A nanobody against a bacterial MIP18 family-like domain

A phenylalanine sat on one of the helices of our site, a greasy ring with a negatively charged aspartate next door. It belonged to the target, a bacterial MIP18 family-like domain-containing protein, and the binder facing it was a nanobody. All structures and outcomes here were model predictions, and experiments might show something different.

The target sequence: MSGKPYKMNSNNLKEKIMETLHKVIDPETGIDVVSMGLIKKLEVTDDEKVELIFSPSMPTCPLGFKLAFDIRNAISQVEGVRQIDMQVTDFIYADKLNQILSEVDRTL

The starting nanobody: QVQLQESGGGLVQAGGSLRLSCAASGRLFSRDVMGWFRQAPGKEREFVAAITWGSRTTNYADSVKGRFTISRDNAKNTVYLQMNSLKPEDTAVYYCAAYVFQSGGGVDLYWGQGTQVTVSS

This is the structural model for those sequences.
């Protein structure tokens, strides 16, 4: 029924994002990043901007980069996502990784 | 599928310079990220420098900023690490890495075999 006020796009989009993130596996544990509690915040705004905070649980440096890139790439593949604002926290190279993530966005 | 081959390591005295090269075989795209990591004995592999393949934007670990420069040569499909003002603390095996973003999701991480850099005091 398409005639009522439609706010379900952001809820539906959030559900699709969560489903996709359940497919992102930490190679050290074999467990997905959502089940491990590594996604500290996930919001979808009314203009379909995705806001999330990712905190690697054990920052072996290359895996922290890889998981952040995995998460970013997974969300970018979800139909309807207009923008991704991703912040990494609790990681020794968080500032560097956040800068790289912003550059990946600009080259998409 | 990407293969990475490092070269340019060796023994150098403190204050000296080395240039590492990482030749990539296979296709890289504008959103792929290449970089250098290093591992000293008994330590975890740590970030050194990164460059996005499509942009000239670079990032450096604080311990090497101002001394090391990452660059790329698209014609040779190669990434370089110019290391100046070397210190004994820079002694490590240096690994080239490529983060290749896949269509449909996922990012593959490829490694070179590593090249030893030894800085004598």

Numbering ran sequentially along each chain, with no antibody scheme. Substitutions were always in the binder, and the contact partners I name were the target's. Each mutant was built on, and compared with, the best design so far, the working design.

1. We began with R31K and Q102L. The binder's Arg31, in CDR1, had rested on target Leu108, and Gln102, in CDR3, had hydrogen-bonded to Asn73 through its backbone. With these substitutions, predicted affinity fell sharply. The mutant could not be placed reliably on the target, leaving no contacts to explain the loss and no way to apportion it.

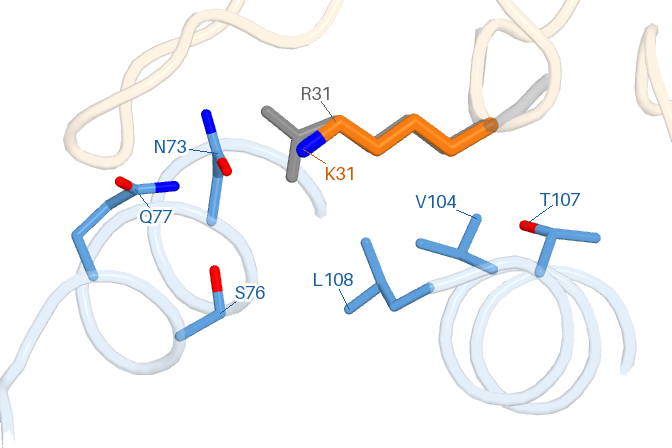
R31K laid onto the earlier pose near target Asn73, Val104 and Leu108, with the old side chain gray, the new one orange and target residues blue. These views use one predicted model apiece and draw its polar contacts as dashes; the description keeps to bonds found in a majority of the models.

2. Next came V107K. The binder's Val107, in CDR3, had packed against Phe69, Asp70 and Asn73, its backbone bonding to Lys66 and Asp70. What this did to predicted binding was reduce it greatly. Again no trustworthy pose emerged. Lysine might seem a natural partner for Asp70, but it was probably too long for so snug a spot.

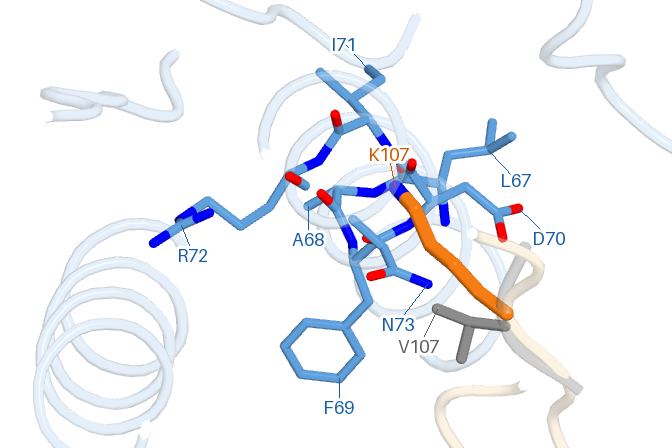
V107K laid onto the earlier pose beside target Phe69, Asp70 and Asn73.

3. This mutant paired V107T, at that same spot, with S55G in CDR2, where serine had only grazed target Glu103 and Thr107. In a word, the prediction was worse. The new threonine kept the backbone bonds and the Phe69 contact, and added a hydrogen bond to Asp70, but stopped packing on Asp70 and Asn73. Gly55 merely brushed Glu103. The new bond may not have repaid the lost packing, though either substitution could have been responsible.

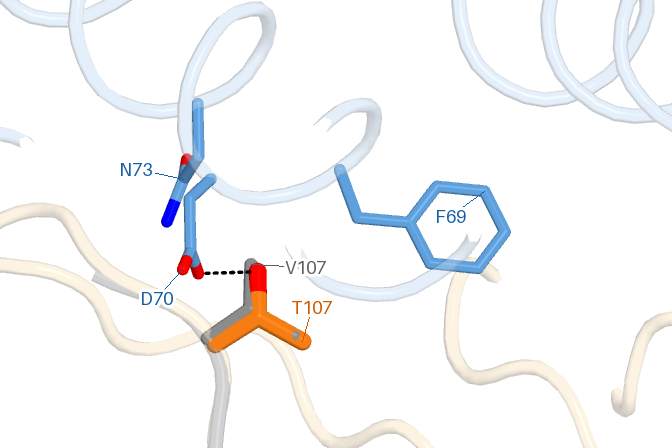
V107T with target Phe69, Asp70 and Asn73.

4. S55G and V107T returned with T57N. The binder's Thr57, in CDR2, had packed on Glu103 and hydrogen-bonded to it. Together, these changes decreased predicted affinity. Asn57 made the same contacts, Gly55 made no lasting ones, and binder Thr107 behaved as before. Asparagine apparently offered Glu103 nothing new.

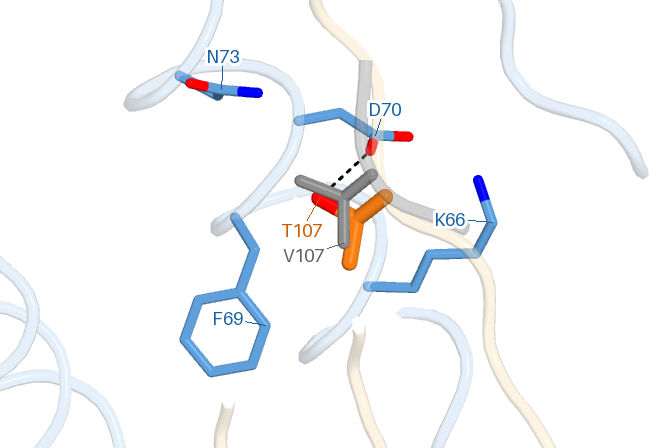
V107T with target Lys66, Phe69, Asp70 and Asn73.

5. S55G and V107T were then joined by T52V. The binder's Thr52, in CDR2, had made only glancing contact with Ile100 and Glu103. The computed verdict was beneficial, and all three substitutions entered the working design. Val52 packed against target Glu103 and Thr107, and the backbone of binder Arg56 gained a bond to Glu103. Only T52V separated this mutant from the third, so it earned the credit. Trading a hydroxyl for a methyl probably let CDR2 settle against the carbon portions of those target side chains.

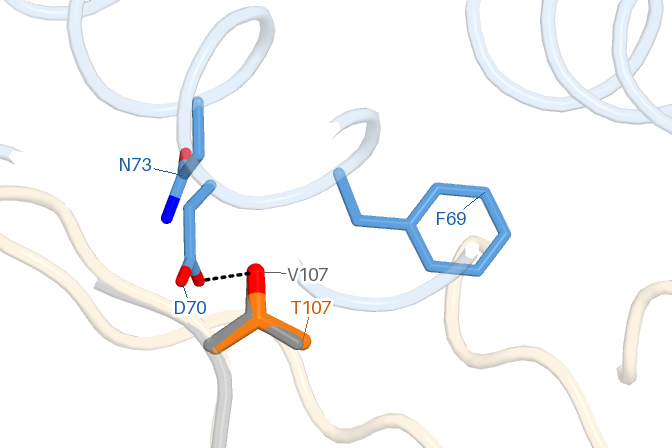
V107T beside target Phe69, Asp70 and Asn73.

6. L109I altered a CDR3 leucine that now just skimmed Leu63 and Lys66. The mutant's engagement with the target was predicted to fade. Ile109 packed on Lys66, but the binder's framework Trp111 lost Pro62. Branching nearer the backbone may have disturbed the base of the loop.

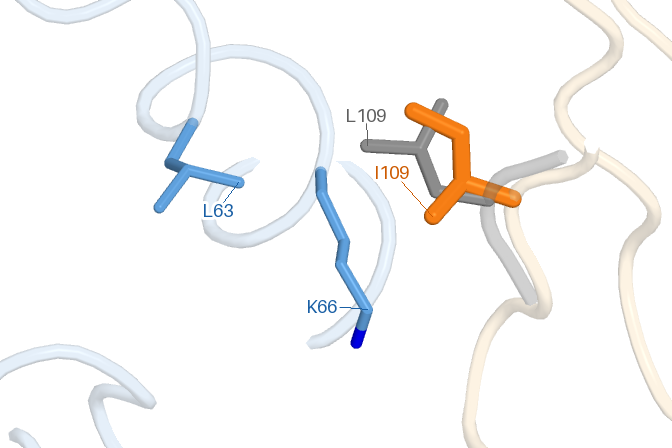
L109I with target Leu63 and Lys66.

7. G106S and T107S changed neighbours in CDR3. Gly106 had bonded to Asn73 through its backbone, while the binder's Thr107 had bonded to Lys66 and Asp70 and leaned on Phe69. Modified this way, the binder's modelled affinity fell. Ser106 lost the Asn73 bond; Ser107 kept its hydrogen bonds but lost Phe69, presumably for want of a methyl group. Either loss could have mattered.

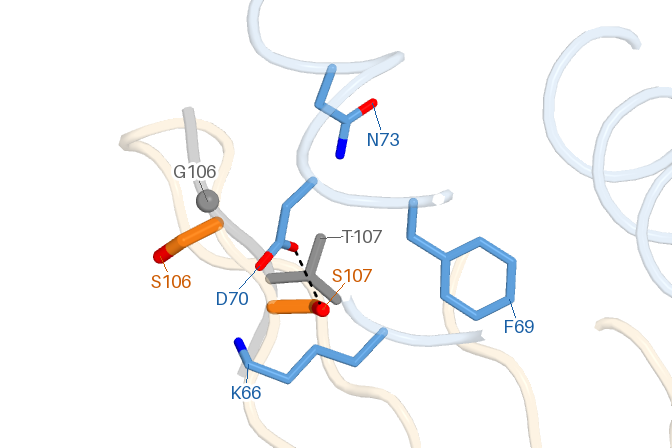
T107S and G106S with target Lys66, Phe69, Asp70 and Asn73.

8. Then came G55N, Y99W and G104E. The binder's Tyr99, in CDR3, had lain against Phe65, Lys66 and Phe69 and bonded to the Pro62 backbone. Gly55 had grazed target Glu103 and Thr107, and Gly104 had grazed Gln77. The effect on computed binding was a large reduction. Trp99 kept the packing without the bond, Asn55 packed on target Thr107, and Glu104 found no firm partner. Binder Val52 and Arg56 both lost Glu103. Added bulk may have unseated CDR2, but no single substitution could be blamed.

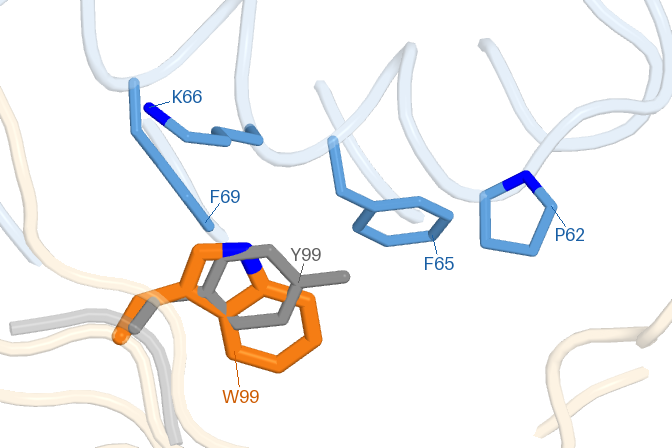
Y99W with target Pro62, Phe65, Lys66 and Phe69.

9. R31K was now tried alone. In this working design, the binder's Arg31 had bonded to Asn73 while sitting near the like charge of Arg72. I would sum up the prediction as better, and the substitution was kept. Lys31 remained near Arg72, but packed on Val104 and bonded to the backbones of target Val104 and Thr107. Its amine probably suited the carbonyls exposed where that helix ended. The first mutant had included R31K too, but with another substitution and on a different background.

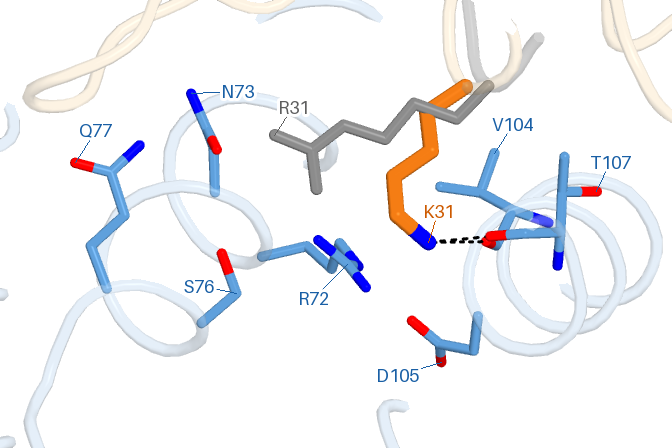
R31K with target Arg72, Asn73, Val104 and Thr107.

10. G106R put a long side chain on the CDR3 glycine whose backbone bonded to Asn73. The change left predicted affinity essentially unaltered, and the working design stood. Arg106 kept that bond and added no contact of its own, so the position evidently had room for a side chain without needing one.

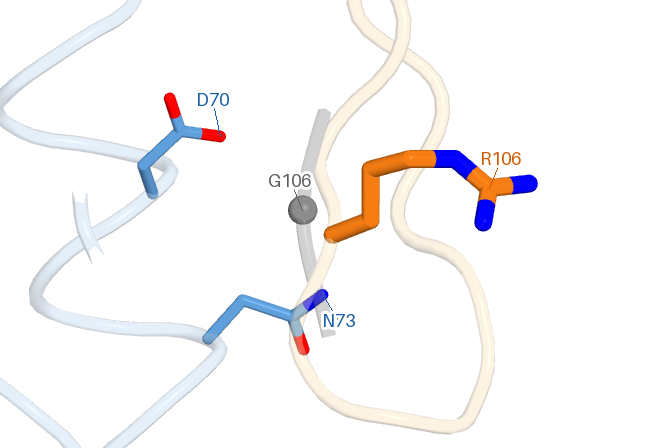
G106R with target Asp70 and Asn73.

11. G55D replaced the CDR2 glycine lying lightly against target Glu103 and Thr107. The modelled verdict was detrimental. Asp55 packed on target Thr107 but brought its negative charge close to Glu103, and repulsion was the likely cost. Contacts also shifted elsewhere, with binder Phe37 leaving Phe65 for Cys61.

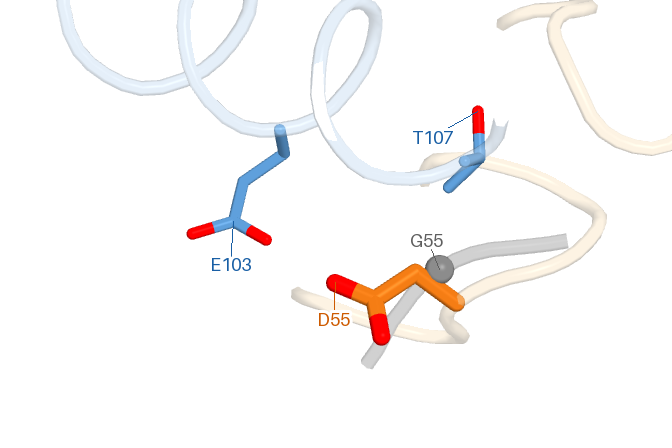
G55D with target Glu103 and Thr107.

12. A50M, Y99M and F101D came together. The binder's Ala50, in CDR2, had touched Ile100; Tyr99 had packed on Phe65, Lys66 and Phe69; and Phe101, in CDR3, on Phe69, Asn73 and Val104. Predicted engagement faded dramatically, and the pose moved. Met50 reached Phe65 as well as Ile100, Met99 lost Lys66, and Asp101 kept only Asn73, through a hydrogen bond. Removing two rings and putting a charge by a hydrophobic patch plausibly did the damage, though the effects could not be separated.

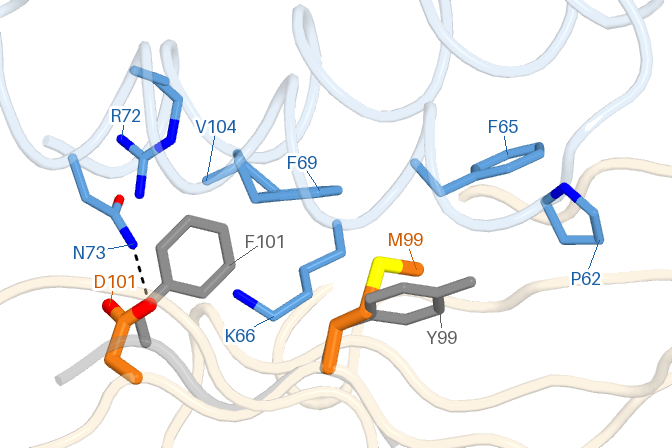
Y99M and F101D with target Phe65, Lys66, Phe69, Asn73 and Val104.

13. R56F changed a CDR2 residue that had met Glu103 through a backbone hydrogen bond. With this substitution, computed affinity held about steady, and it was not adopted. Phe56 made the same bond, which suggested that the side chain here mattered little.

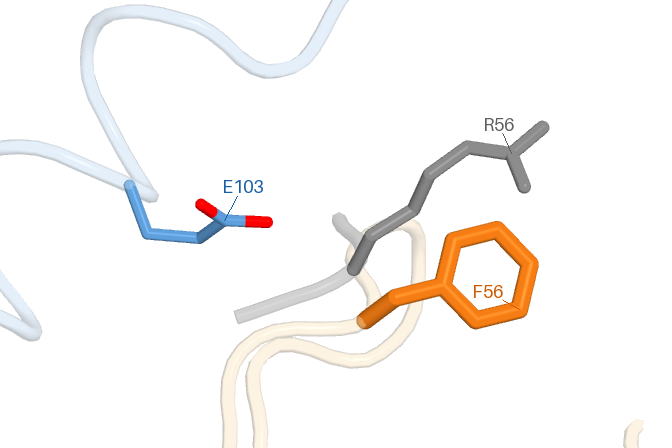
R56F with target Glu103.

14. K31Q was paired with G104N. The binder's Lys31 had packed on Val104 and bonded to the target backbone at Val104 and Thr107, while Gly104 had made a backbone bond to Gln77. What the pair did to predicted binding was weaken it. Gln31 merely rested on Leu108, and Asn104 only brushed Gln77. Those lost hydrogen bonds probably outweighed any relief from removing a positive charge near Arg72.

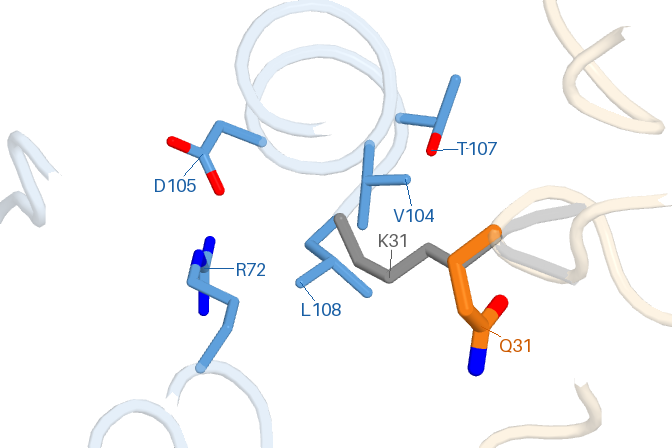
K31Q with target Arg72, Val104, Thr107 and Leu108.

15. Q102R and T107I both lay in CDR3. The backbone of Gln102 had bonded to Asn73 and Gln77, and the binder's Thr107 had engaged Lys66, Phe69 and Asp70. The prediction, put briefly, was far worse. The binder shifted, and neither new residue kept a stable contact. Isoleucine may have been too large, as lysine had seemed to be, although the arginine could also have contributed.

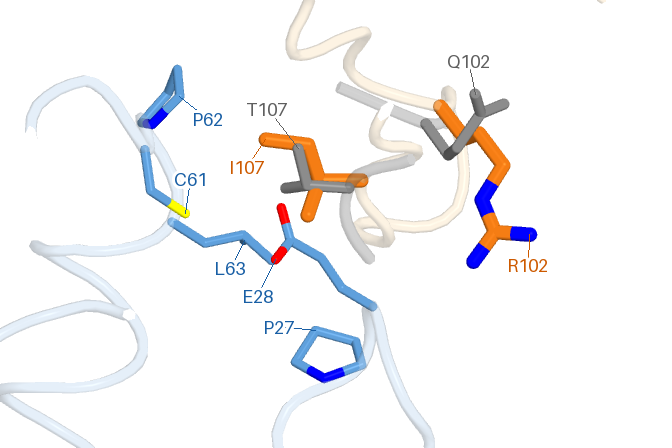
T107I and Q102R, with the old binder laid onto the new pose, and target Pro27, Glu28, Cys61, Pro62 and Leu63.

16. M34L came with Y99F. The binder's Met34, in CDR1, had made no lasting target contact, and Tyr99 had packed on Phe65, Lys66 and Phe69. These changes increased predicted affinity, and both joined the working design. Phe99 kept the same partners and Leu34 stayed off the interface, so the contacts did not explain the gain. Shedding a hydroxyl in greasy surroundings might have helped, as might better packing inside the nanobody.

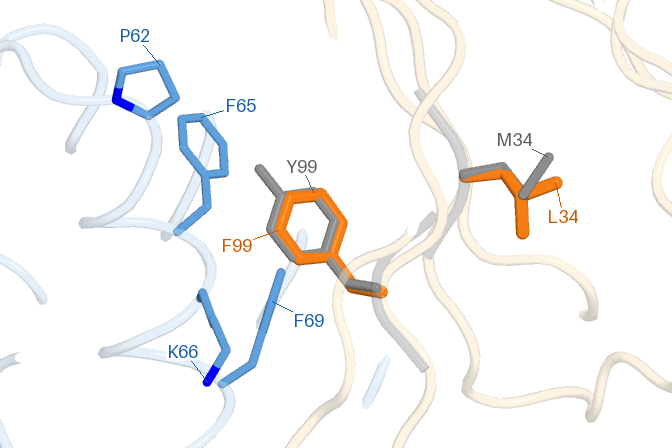
Y99F and M34L with target Pro62, Phe65, Lys66 and Phe69.

17. F101L, on its own, replaced the binder ring that had lain against Phe69, Asn73 and Val104. The computed verdict was severely detrimental. Leu101 lost Phe69 and Val104 and hardly reached Asn73. Being hydrophobic was apparently not enough; the spot seemed to need the reach and flat face of a ring.

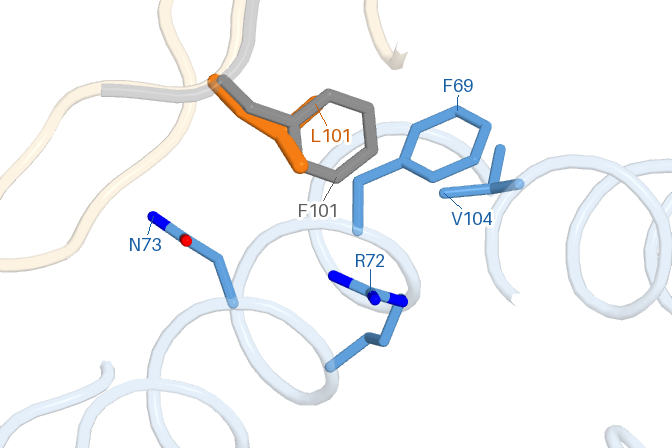
F101L with target Phe69, Arg72, Asn73 and Val104.

18. Q102L was combined with G104D, at CDR3 positions whose backbones had bonded to Asn73 and Gln77, respectively. Predicted engagement remained about steady, and the working design stayed. Leu102 kept its bond, while Asp104 lost Gln77. A new backbone bond from binder Gly105 to Ala74, and packing of binder Leu109 on Lys66, may have compensated.

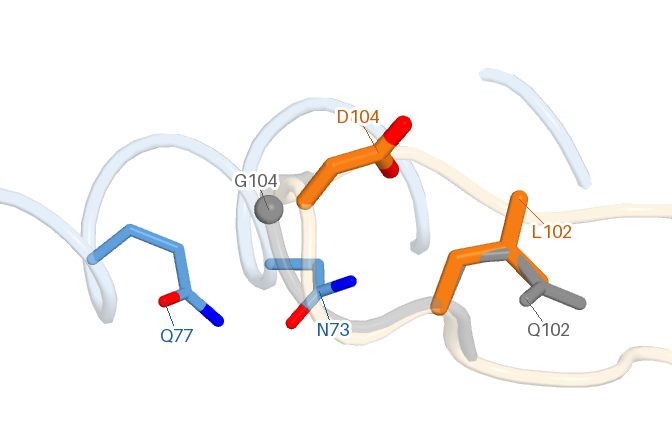
Q102L and G104D with target Asn73 and Gln77.

The best design overall was the sixteenth mutant, carrying R31K, M34L, T52V, S55G, Y99F and V107T. It was predicted to bind far better than the start, with a confidently modelled interface.

Its sequence: QVQLQESGGGLVQAGGSLRLSCAASGRLFSKDVLGWFRQAPGKEREFVAAIVWGGRTTNYADSVKGRFTISRDNAKNTVYLQMNSLKPEDTAVYYCAAFVFQSGGGTDLYWGQGTQVTVSS

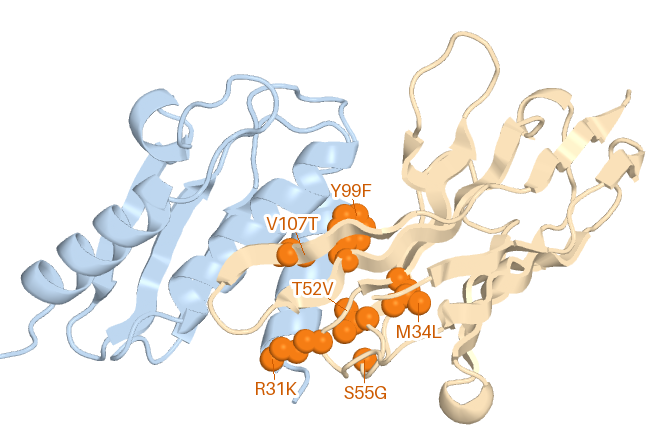
The final complex, with the target pale blue, the binder pale orange and side chains that differ from the start as orange spheres.

So what did this target want? The predictions favored a hydrophobic centre around its Phe69, with a binder ring at position 101 reaching Val104, phenylalanine at 99 against Phe65 and Lys66, and a small branched residue, threonine or valine, at 107 beside Asp70. They favored valine at binder position 52 against Glu103, and lysine at 31 for the target backbone at Val104 and Thr107. Around these, the CDR3 backbone bonded along the helix from Lys66 to Gln77, framework Phe37 and Phe47 covered Pro62, Phe65 and Tyr93, and binder Asp62 formed a salt bridge with Lys96.

Binder positions 56 and 106 tolerated a very different side chain without predicted gain. The predictions argued against losing the ring at 101, a long side chain at 107, isoleucine at 109, and a negative charge at 55 beside the target's Glu103.